The target was a PepSY domain-containing protein from Pseudomonadota. Its binding site spanned a run of beta strands and the neighbouring helices, with hydrophobic side chains bordered by charged ones.

Target sequence: MVLACVIGWAPPGHADGGGDQRRAREAVLAGEIRPLGEILQRVQPQLGGEVIATELEREHGRWVYEFKVLRPDGRLVEWYVDARDGSVLKTEVKKGKR

Starting design, a helical minibinder of 86 residues: SLSPRFRSAMNRAMRAEIRLIRFAAQKVPADSPEVVEAMREMEEAVRAMQRAAGSKKEKREAKKQQKGLNAMQLWWDQKLREKAAQ

Here is the predicted structure of the unmutated complex.
């Protein structure tokens, strides 16, 4: 709930208004976040489905990729992956299919 | 629960994101017309979601989609910078 809507955030060029966005960019440059493509290649064999969405969040002092994976049976599984090294932190199976 | 205008924008953002994720996994060059177009489409769709968002649920979904866009921008902007340095 910390981040505002994009339309309501600070003007371009001056802002740390998307603080997570700027912080994430700095983390990539510092080597704290591995590029998305590398993380996907590492975890792809385990996913068992197609990644249809991703989020990058800061949780408990670390950067986390969340991958929403659509399995062939129609279930959605969310994978939480450490953005630094690609280790799987958690998975959650959704009940509904859509 | 989601307005038709919001849902339309969300569907466009989701489709563009799926393409960008596939391109990233396949290591498609960042200056490829397909990547450039998909990034533009995602950016425009996320802005449309934010403009259309009224309800609490819609604002939450727009925030989620922005986080996806952040991940795509980090990857693809970095790949463009690497290519420009060649």
């Amino acid at each position: 709930m910390v981040l505002a809507c994009v339309i309501g955030w600070a003007p371009p060029g001056h802002a740390d208004g998307g603080g997570d966005q700027r912080r994430a960019r700095e983390a990539v440059l510092a080597g704290e976040i591995r590029p998305l493509g590398e993380i996907l290649q590492r975890v792809q064999p385990q996913l068992g489905g197609e990644v249809i969405a991703t989020e990058l969040e800061r949780e408990h002092g670390r950067w986390v990729y969340e991958f929403k994976v659509l399995r062939p049976d129609g279930r959605l599984v969310e994978w939480y992956v450490d953005a630094r090294d690609g280790s799987v932190l958690k998975t959650e199976v959704k009940k509904g299919k859509r | 629960s989601l307005s038709p205008r919001f849902r339309s924008a969300m569907n466009r953002a989701m489709r563009a994101e799926i393409r960008l994720i596939r391109f990233a996994a396949q290591k498609v060059p960042a200056d490829s017309p397909e990547v450039v177009e998909a990034m533009r489409e995602m950016e425009e769709a996320v802005r449309a979601m934010q403009r259309a968002a009224g309800s609490k649920k819609e604002k939450r979904e727009a925030k989620k989609q922005q986080k996806g866009l952040n991940a795509m921008q980090l990857w693809w902007d970095q790949k463009l910078r690497e290519k420009a340095a060649q």

From the binder's first helix, Glu17, Ile18 and Ile21 lay along the target strand from Val51 to Thr54, while Arg22 paired with target Glu50. From the third helix, Met72 and Trp75 met target Leu36, Leu74 rested on a target helix, and Lys67 paired with target Glu57.

A script chose the swaps, always applying them to the running best. Every structure and outcome here reflects how a prediction model saw the interface, and none was measured in a laboratory.

## Design 1: A71D/Q78R

With A71D/Q78R, predicted affinity was lower than for the starting design. Both swaps fell in the third helix, where Ala71 had grazed target Thr54 and Leu56, and Gln78 had grazed target Leu29. The variant could not be placed reliably. An acid beside a leucine may have been costly to bury, though the arginine could also have contributed.

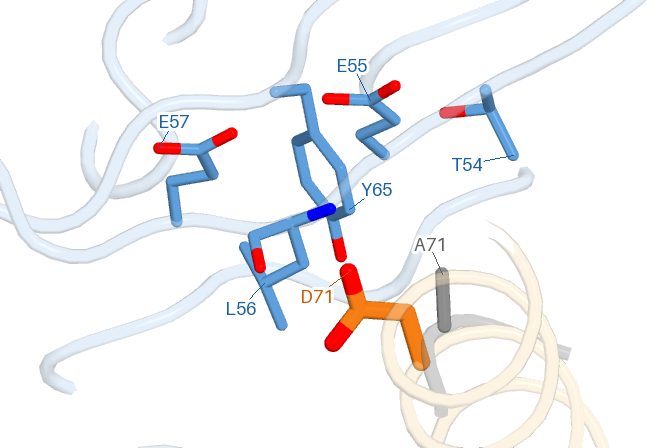
A71D laid onto the earlier pose, with the old side chain gray, the new one orange, and target residues including Thr54, Leu56 and Tyr65 blue. Throughout, dashed lines are the polar contacts of just the one model drawn; the text counts only contacts that most of the models share.

## Design 2: I21V/N70T

The pair I21V/N70T ranked lower than the start. Binder Ile21 had covered target Val51, Ala53 and Thr54, and binder Asn70 had hydrogen-bonded to target Gln21. Both replacements were shorter and might have fallen short of those partners, but the modelled arrangement was too uncertain to tell.

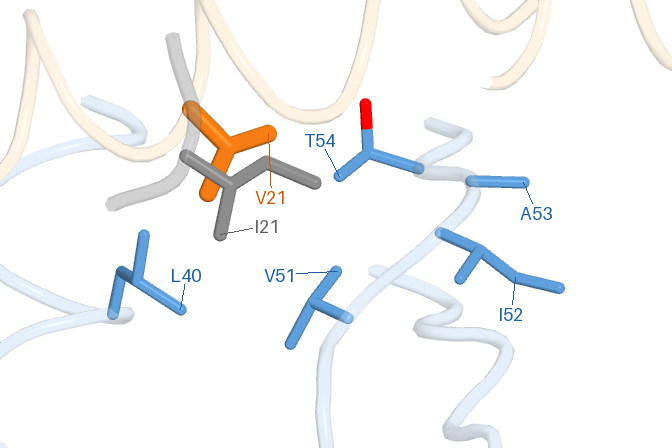
I21V beside target Val51, Ala53 and Thr54.

## Design 3: Q50E/W75L

Q50E/W75L was predicted to impair binding. Gln50, in the binder's second helix, had no lasting contact, whereas Trp75 had spread its ring across target Pro35, Leu36 and Gly37. Losing that broad surface seemed the likelier cause, although the swaps were not separated and no dependable complex emerged.

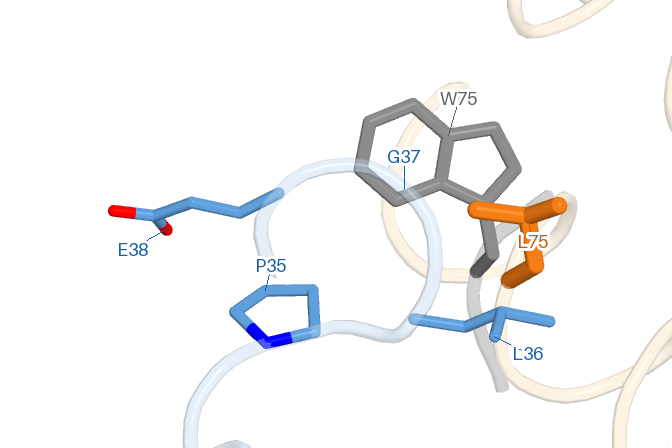
W75L beside target Pro35, Leu36 and Gly37.

## Design 4: M14V/Q50F

M14V/Q50F came out behind in the prediction. Neither Met14 in the binder's first helix nor Gln50 in its second had touched the target consistently, and the variant's placement was uncertain, so contacts did not explain the result.

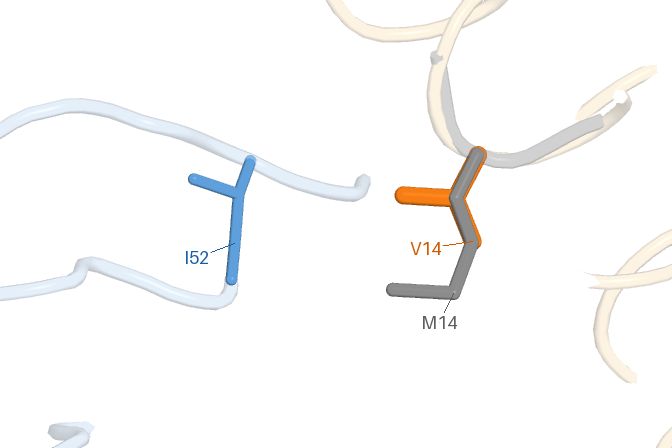
M14V overlaid on the earlier pose, near target Ile52.

## Design 5: K67P/L74F

Predicted affinity decreased with K67P/L74F. Binder Lys67 had formed a salt bridge with target Glu57, and binder Leu74 had nestled against target Ala24, Arg25 and Val28. Proline removed a charge and may have distorted the third helix, while phenylalanine may have crowded the leucine's niche. No trustworthy structure was available to distinguish these possibilities.

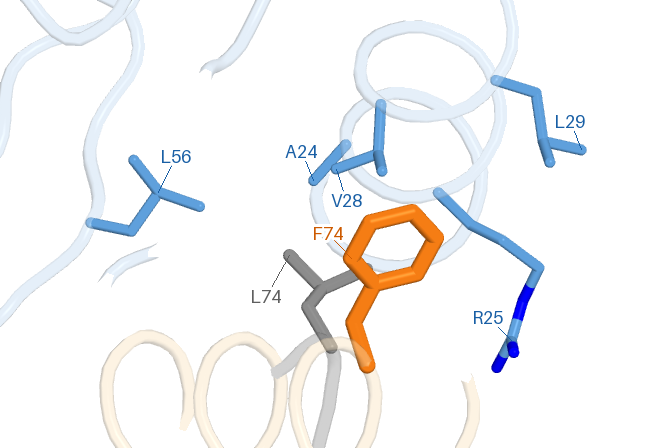
L74F overlaid on the earlier pose, near target Ala24, Arg25 and Val28.

## Design 6: I18N/K27N

Next came I18N/K27N, which ranked lower. Binder Ile18 had leaned on target Ile52, while Lys27, in a binder loop, had only brushed target Gln41. The prediction did not settle on a binding arrangement. A polar amide was plausibly a poor partner for isoleucine, but the loop swap may have mattered too.

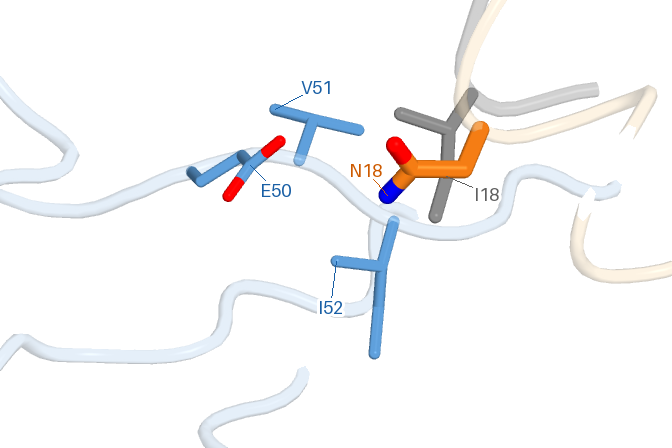
I18N beside target Glu50, Val51 and Ile52.

## Design 7: I21V

On its own, I21V lowered predicted affinity. This isolated one swap from Design 2, and again the binder could not be positioned with confidence. Valine, one carbon smaller than isoleucine, probably filled the space over target Val51, Ala53 and Thr54 less completely.

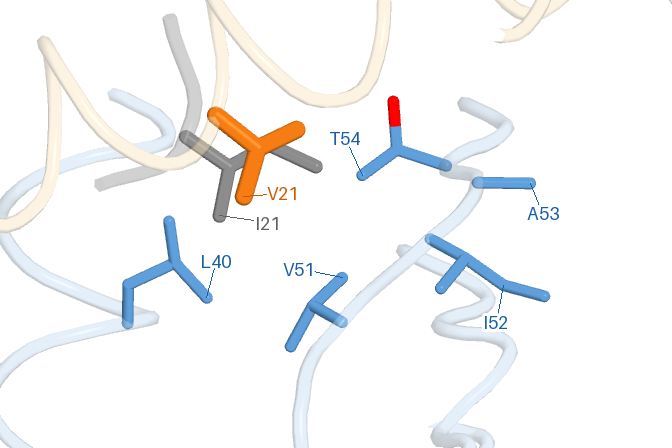
I21V with target Leu40 and the strand from Val51 to Thr54.

## Design 8: K27R/R51K

K27R/R51K left predicted affinity about the same. Binder position 27 lost its faint touch on target Gln41, and position 51 lost its contact with target Ile7. Both swaps preserved positive charge, and those contacts appeared dispensable in this combination. The starting design remained the running best.

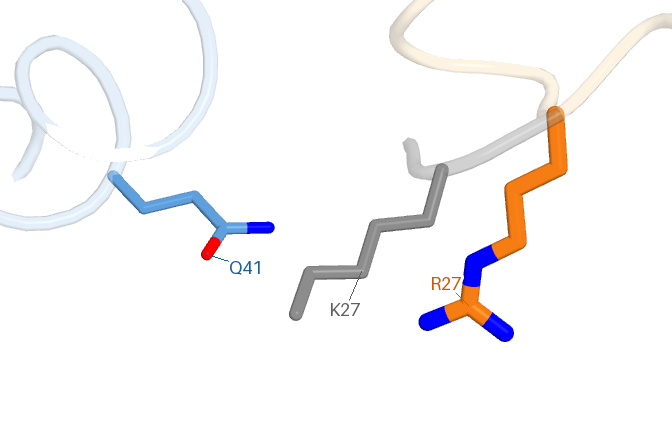
K27R near target Gln41.

## Design 9: A25N/M72F

With A25N/M72F, predicted affinity was far higher, and this design became the running best. In the first helix, Ala25 had scarcely reached target Gln41. Asn25 lay against target Leu40, made a backbone hydrogen bond to Gln41 and hydrogen-bonded to Gln44. Binder Phe72 kept methionine's contact with target Leu36 but gave up Thr54.

The binder also shifted, bringing its Lys67 into a backbone-to-backbone hydrogen bond with target Leu56, and its Gln78 against target Pro35. An amide among glutamines and a ring against leucine both made chemical sense, but neither swap could be credited alone.

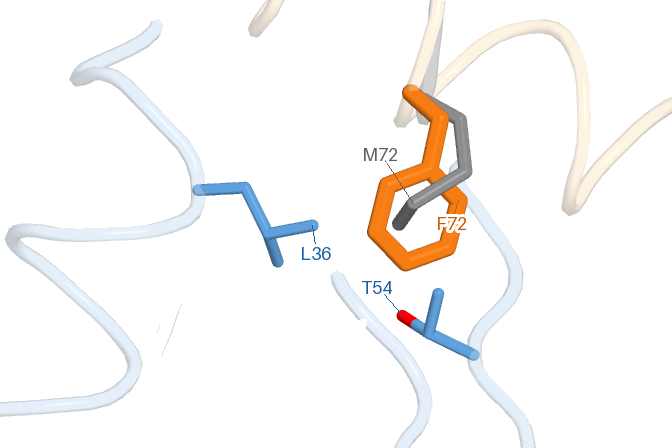
M72F beside target Leu36 and Thr54.

## Design 10: E17Y/I21E

E17Y/I21E ranked far lower than the new running best. Binder Glu17 had touched target Ala53 and hydrogen-bonded to the backbone of Thr54, while binder Ile21 had covered target Val51, Ile52 and Ala53. No reliable complex was predicted. A charge on that hydrophobic patch was a likely penalty, and tyrosine may also have broken the hydrogen bond.

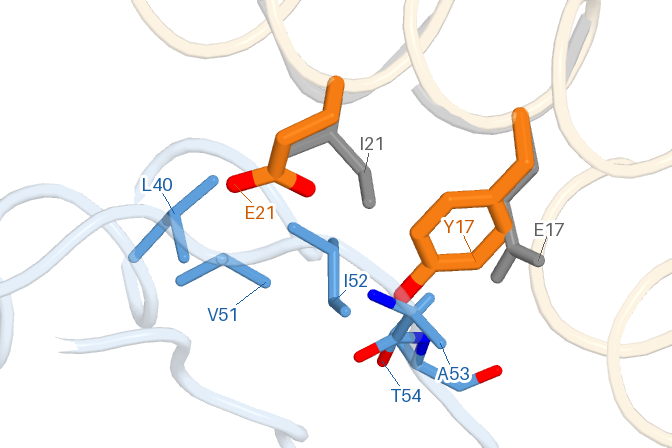
E17Y/I21E overlaid on the earlier pose, along target Val51 to Thr54.

## Design 11: D77E

The single swap D77E was predicted to improve binding and was carried forward. Asp77, in the third helix, had lacked a steady partner, but Glu77 lay against target Arg25 and formed a salt bridge with it. The charge was unchanged, so the extra methylene apparently supplied the reach. Elsewhere, binder Leu74 gained contact with target Gln21, while Ile18 parted from target Ile52 and Asn25 lost its bond to target Gln44.

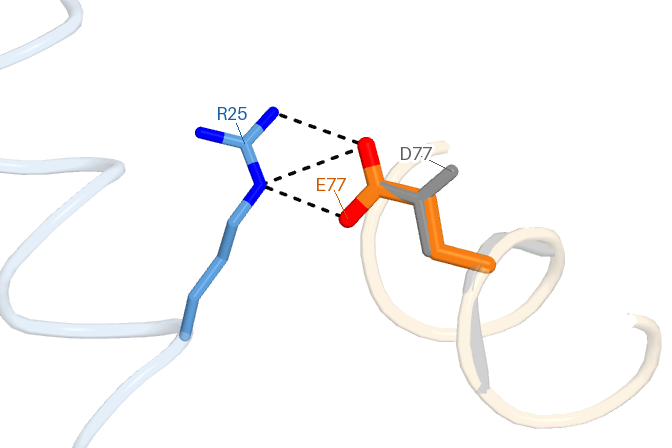
D77E beside target Arg25, with the old binder laid onto the new pose.

## Design 12: N25F/Q66K

Predicted affinity decreased after N25F/Q66K. Binder Phe25 lay across target Leu40, Gln41 and Gln44 without asparagine's backbone hydrogen bond to Gln41, although neighbouring binder Ala24 gained one. Binder Lys66 only skimmed target Asp16, where glutamine had made no regular contact. The ring may have suited this partly polar patch less well, but with contacts also changing elsewhere, the cause stayed unclear.

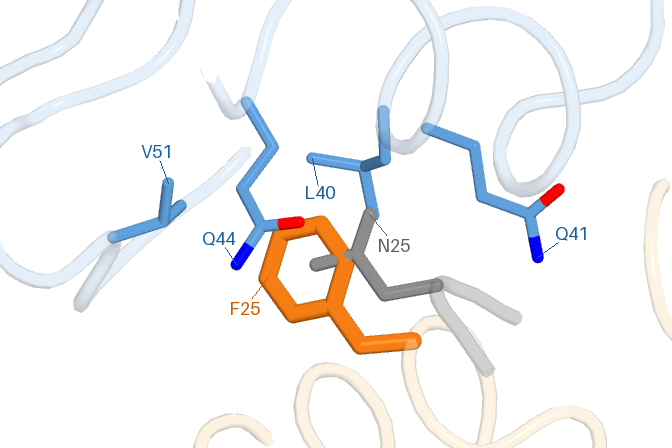
N25F beside target Leu40, Gln41 and Gln44.

## Design 13: Q50N

Q50N ranked about level with the running best and was not kept. Neither amide at this second-helix position engaged the target consistently. Binder Ile18 regained its contact with target Ile52, without evident benefit.

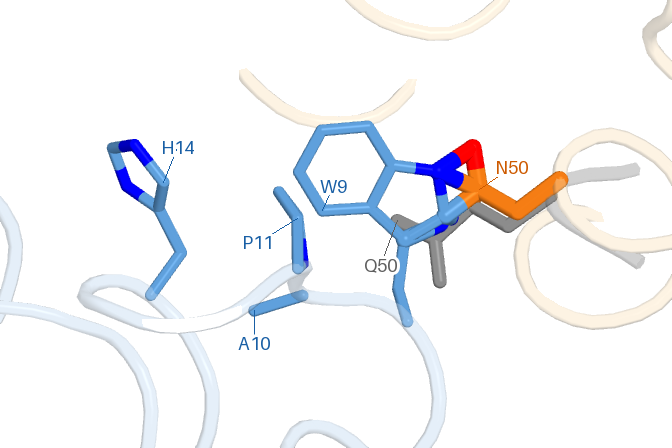
Q50N with target Trp9, Ala10, Pro11 and His14.

## Design 14: K27L

K27L came out far behind in the prediction. Lysine and leucine both merely grazed target Gln41, so the local contacts did not explain the drop. The binder moved, however: its Asn70 and Leu74 lost contacts with target Gln21, and its Glu77 no longer lay snugly against target Arg25, though Ile18 recovered target Ile52. A hydrophobic residue in this loop may have altered how the helices sat.

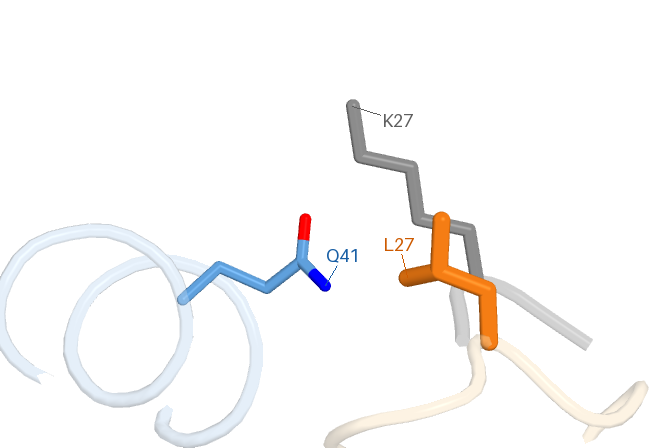
K27L near target Gln41.

## Design 15: I21F/E77D

Predicted affinity was much lower with I21F/E77D. Binder Phe21 kept isoleucine's partners and added target Leu40 and Thr54. Returning to Asp77 removed the salt bridge with target Arg25, and binder Asn70 and Leu74 lost contacts with target Gln21. Undoing the gain of Design 11 probably explained part of the drop, and the bulky ring may have added to it despite touching more of the target.

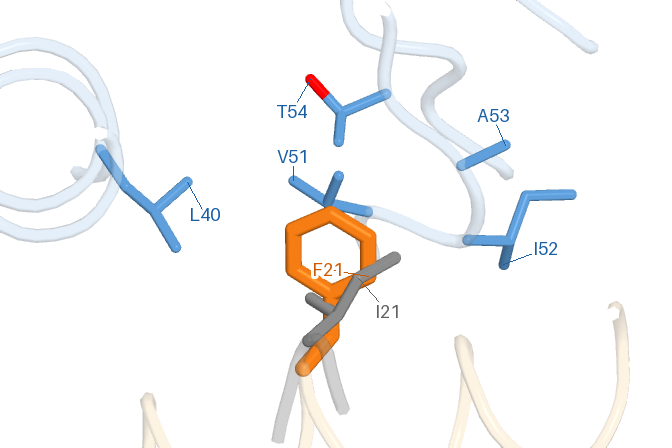
I21F with target Leu40 and the strand from Val51 to Thr54.

## Design 16: E17D/K64I

E17D/K64I was predicted to impair binding severely. Binder Glu17 had reached the backbone of target Thr54, and binder Lys64 had rested against target Glu55. Aspartate may have been too short for the hydrogen bond, and isoleucine removed a positive charge beside an acid. Either explanation remained tentative, because the variant's position was unresolved.

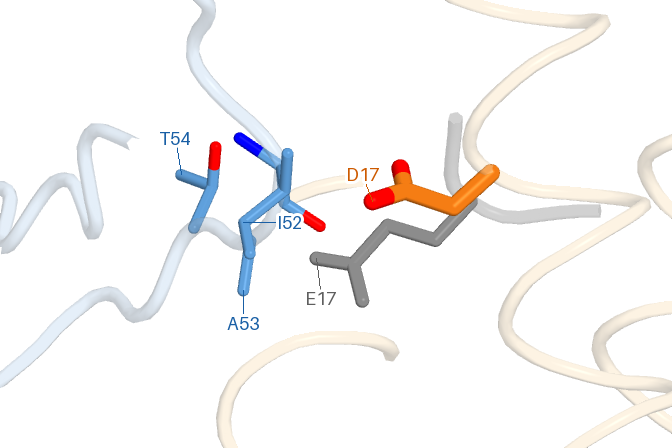
E17D overlaid on the earlier pose, near target Ile52, Ala53 and Thr54.

## Design 17: A71V/K79M

Predicted affinity increased greatly with A71V/K79M, making this the running best. Binder Ala71 had only brushed the target, whereas Val71 sat against target Thr54, Glu55 and Leu56. Further along the third helix, Met79 reached target Pro35, where lysine had made no lasting contact.

Binder Ile18 and Asn25 also regained target Ile52 and Gln44, respectively, and Ala24 met target Leu36, while packing loosened at target Gln21, Arg25 and Glu57. Both swaps plausibly filled unused space with nonpolar side chains, though their shares of the gain were unknown.

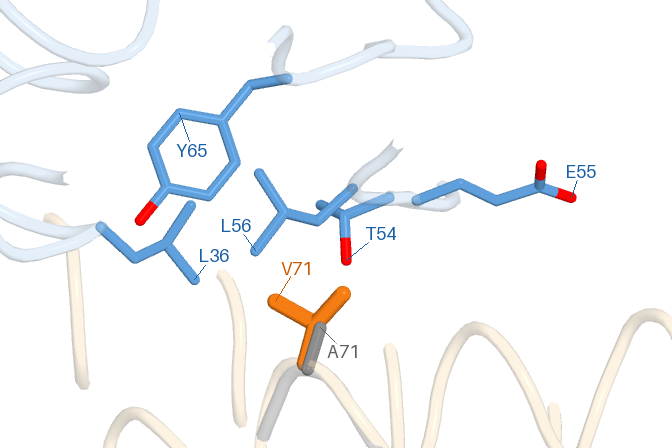
A71V near target Thr54, Glu55 and Leu56, with the old binder laid onto the new pose.

## Design 18: V71S/E77N

V71S/E77N ranked far lower. Binder Ser71 hydrogen-bonded to target Thr54 but gave up valine's packing along the strand, and Asn77 lost the salt bridge to target Arg25. The binder shifted, and its Ala24 left target Leu36. The new hydrogen bond apparently could not repay the combined loss of nonpolar contact and charge pairing.

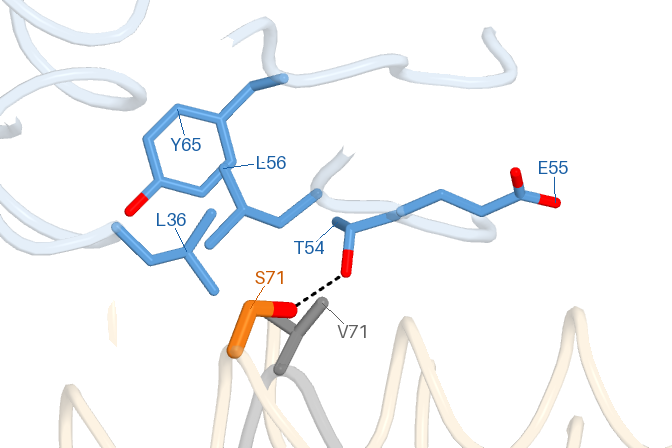
V71S beside target Thr54, Glu55 and Leu56.

## What this target wants from a binder

The best design overall was Design 17, carrying A25N/A71V/M72F/D77E/K79M. It ranked far higher than the start, and its interface was predicted with confidence.

Final sequence: SLSPRFRSAMNRAMRAEIRLIRFANQKVPADSPEVVEAMREMEEAVRAMQRAAGSKKEKREAKKQQKGLNVFQLWWEQMLREKAAQ

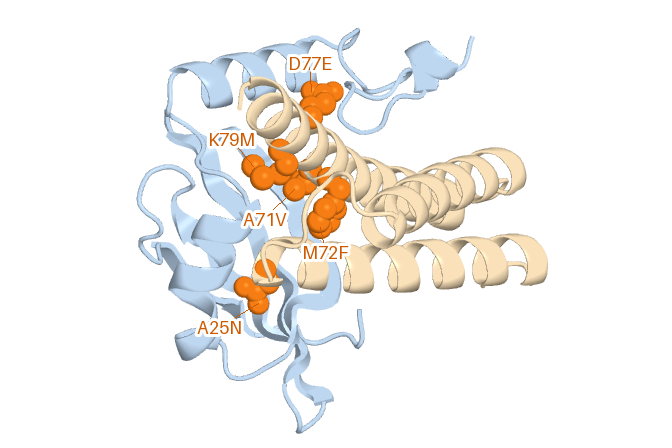
The whole final complex, with the target pale blue, the binder pale orange, and side chains that differ from the start as orange spheres.

Along the binder's first helix, the predictions favored isoleucines at 18 and 21 over the target's hydrophobic strand, and a glutamate at 17 long enough to reach the backbone of target Thr54. Asparagine at 25 suited target Gln41 and Gln44. Binder Arg22 paired with target Glu50 but was never varied. In the following loop, the predictions favored a positive side chain at 27, where lysine finally lay against target Gly37, Glu38 and Gln41.

Along the third helix, they favored a nonpolar face: Val71 against the target strand, Phe72 and Trp75 on target Leu36, Leu74 by target Val28, and Met79 on target Pro35. Salt bridges bordered that face, from binder Lys67 to target Glu57 and from binder Glu77 to target Arg25. Of the retained swaps, only D77E was tested alone.

The clearest things to avoid, according to the predictions, were valine at binder position 21, leucine at 27 and the shorter acid at 77. Paired swaps argued more tentatively against polar or charged residues at 18, 21 and 71, shorter side chains at 17 and 75, aromatic rings at 17, 21, 25 and 74, and proline within the third helix. Overall, the predictions favored closely fitted nonpolar side chains, flanked by polar ones long enough to meet their partners.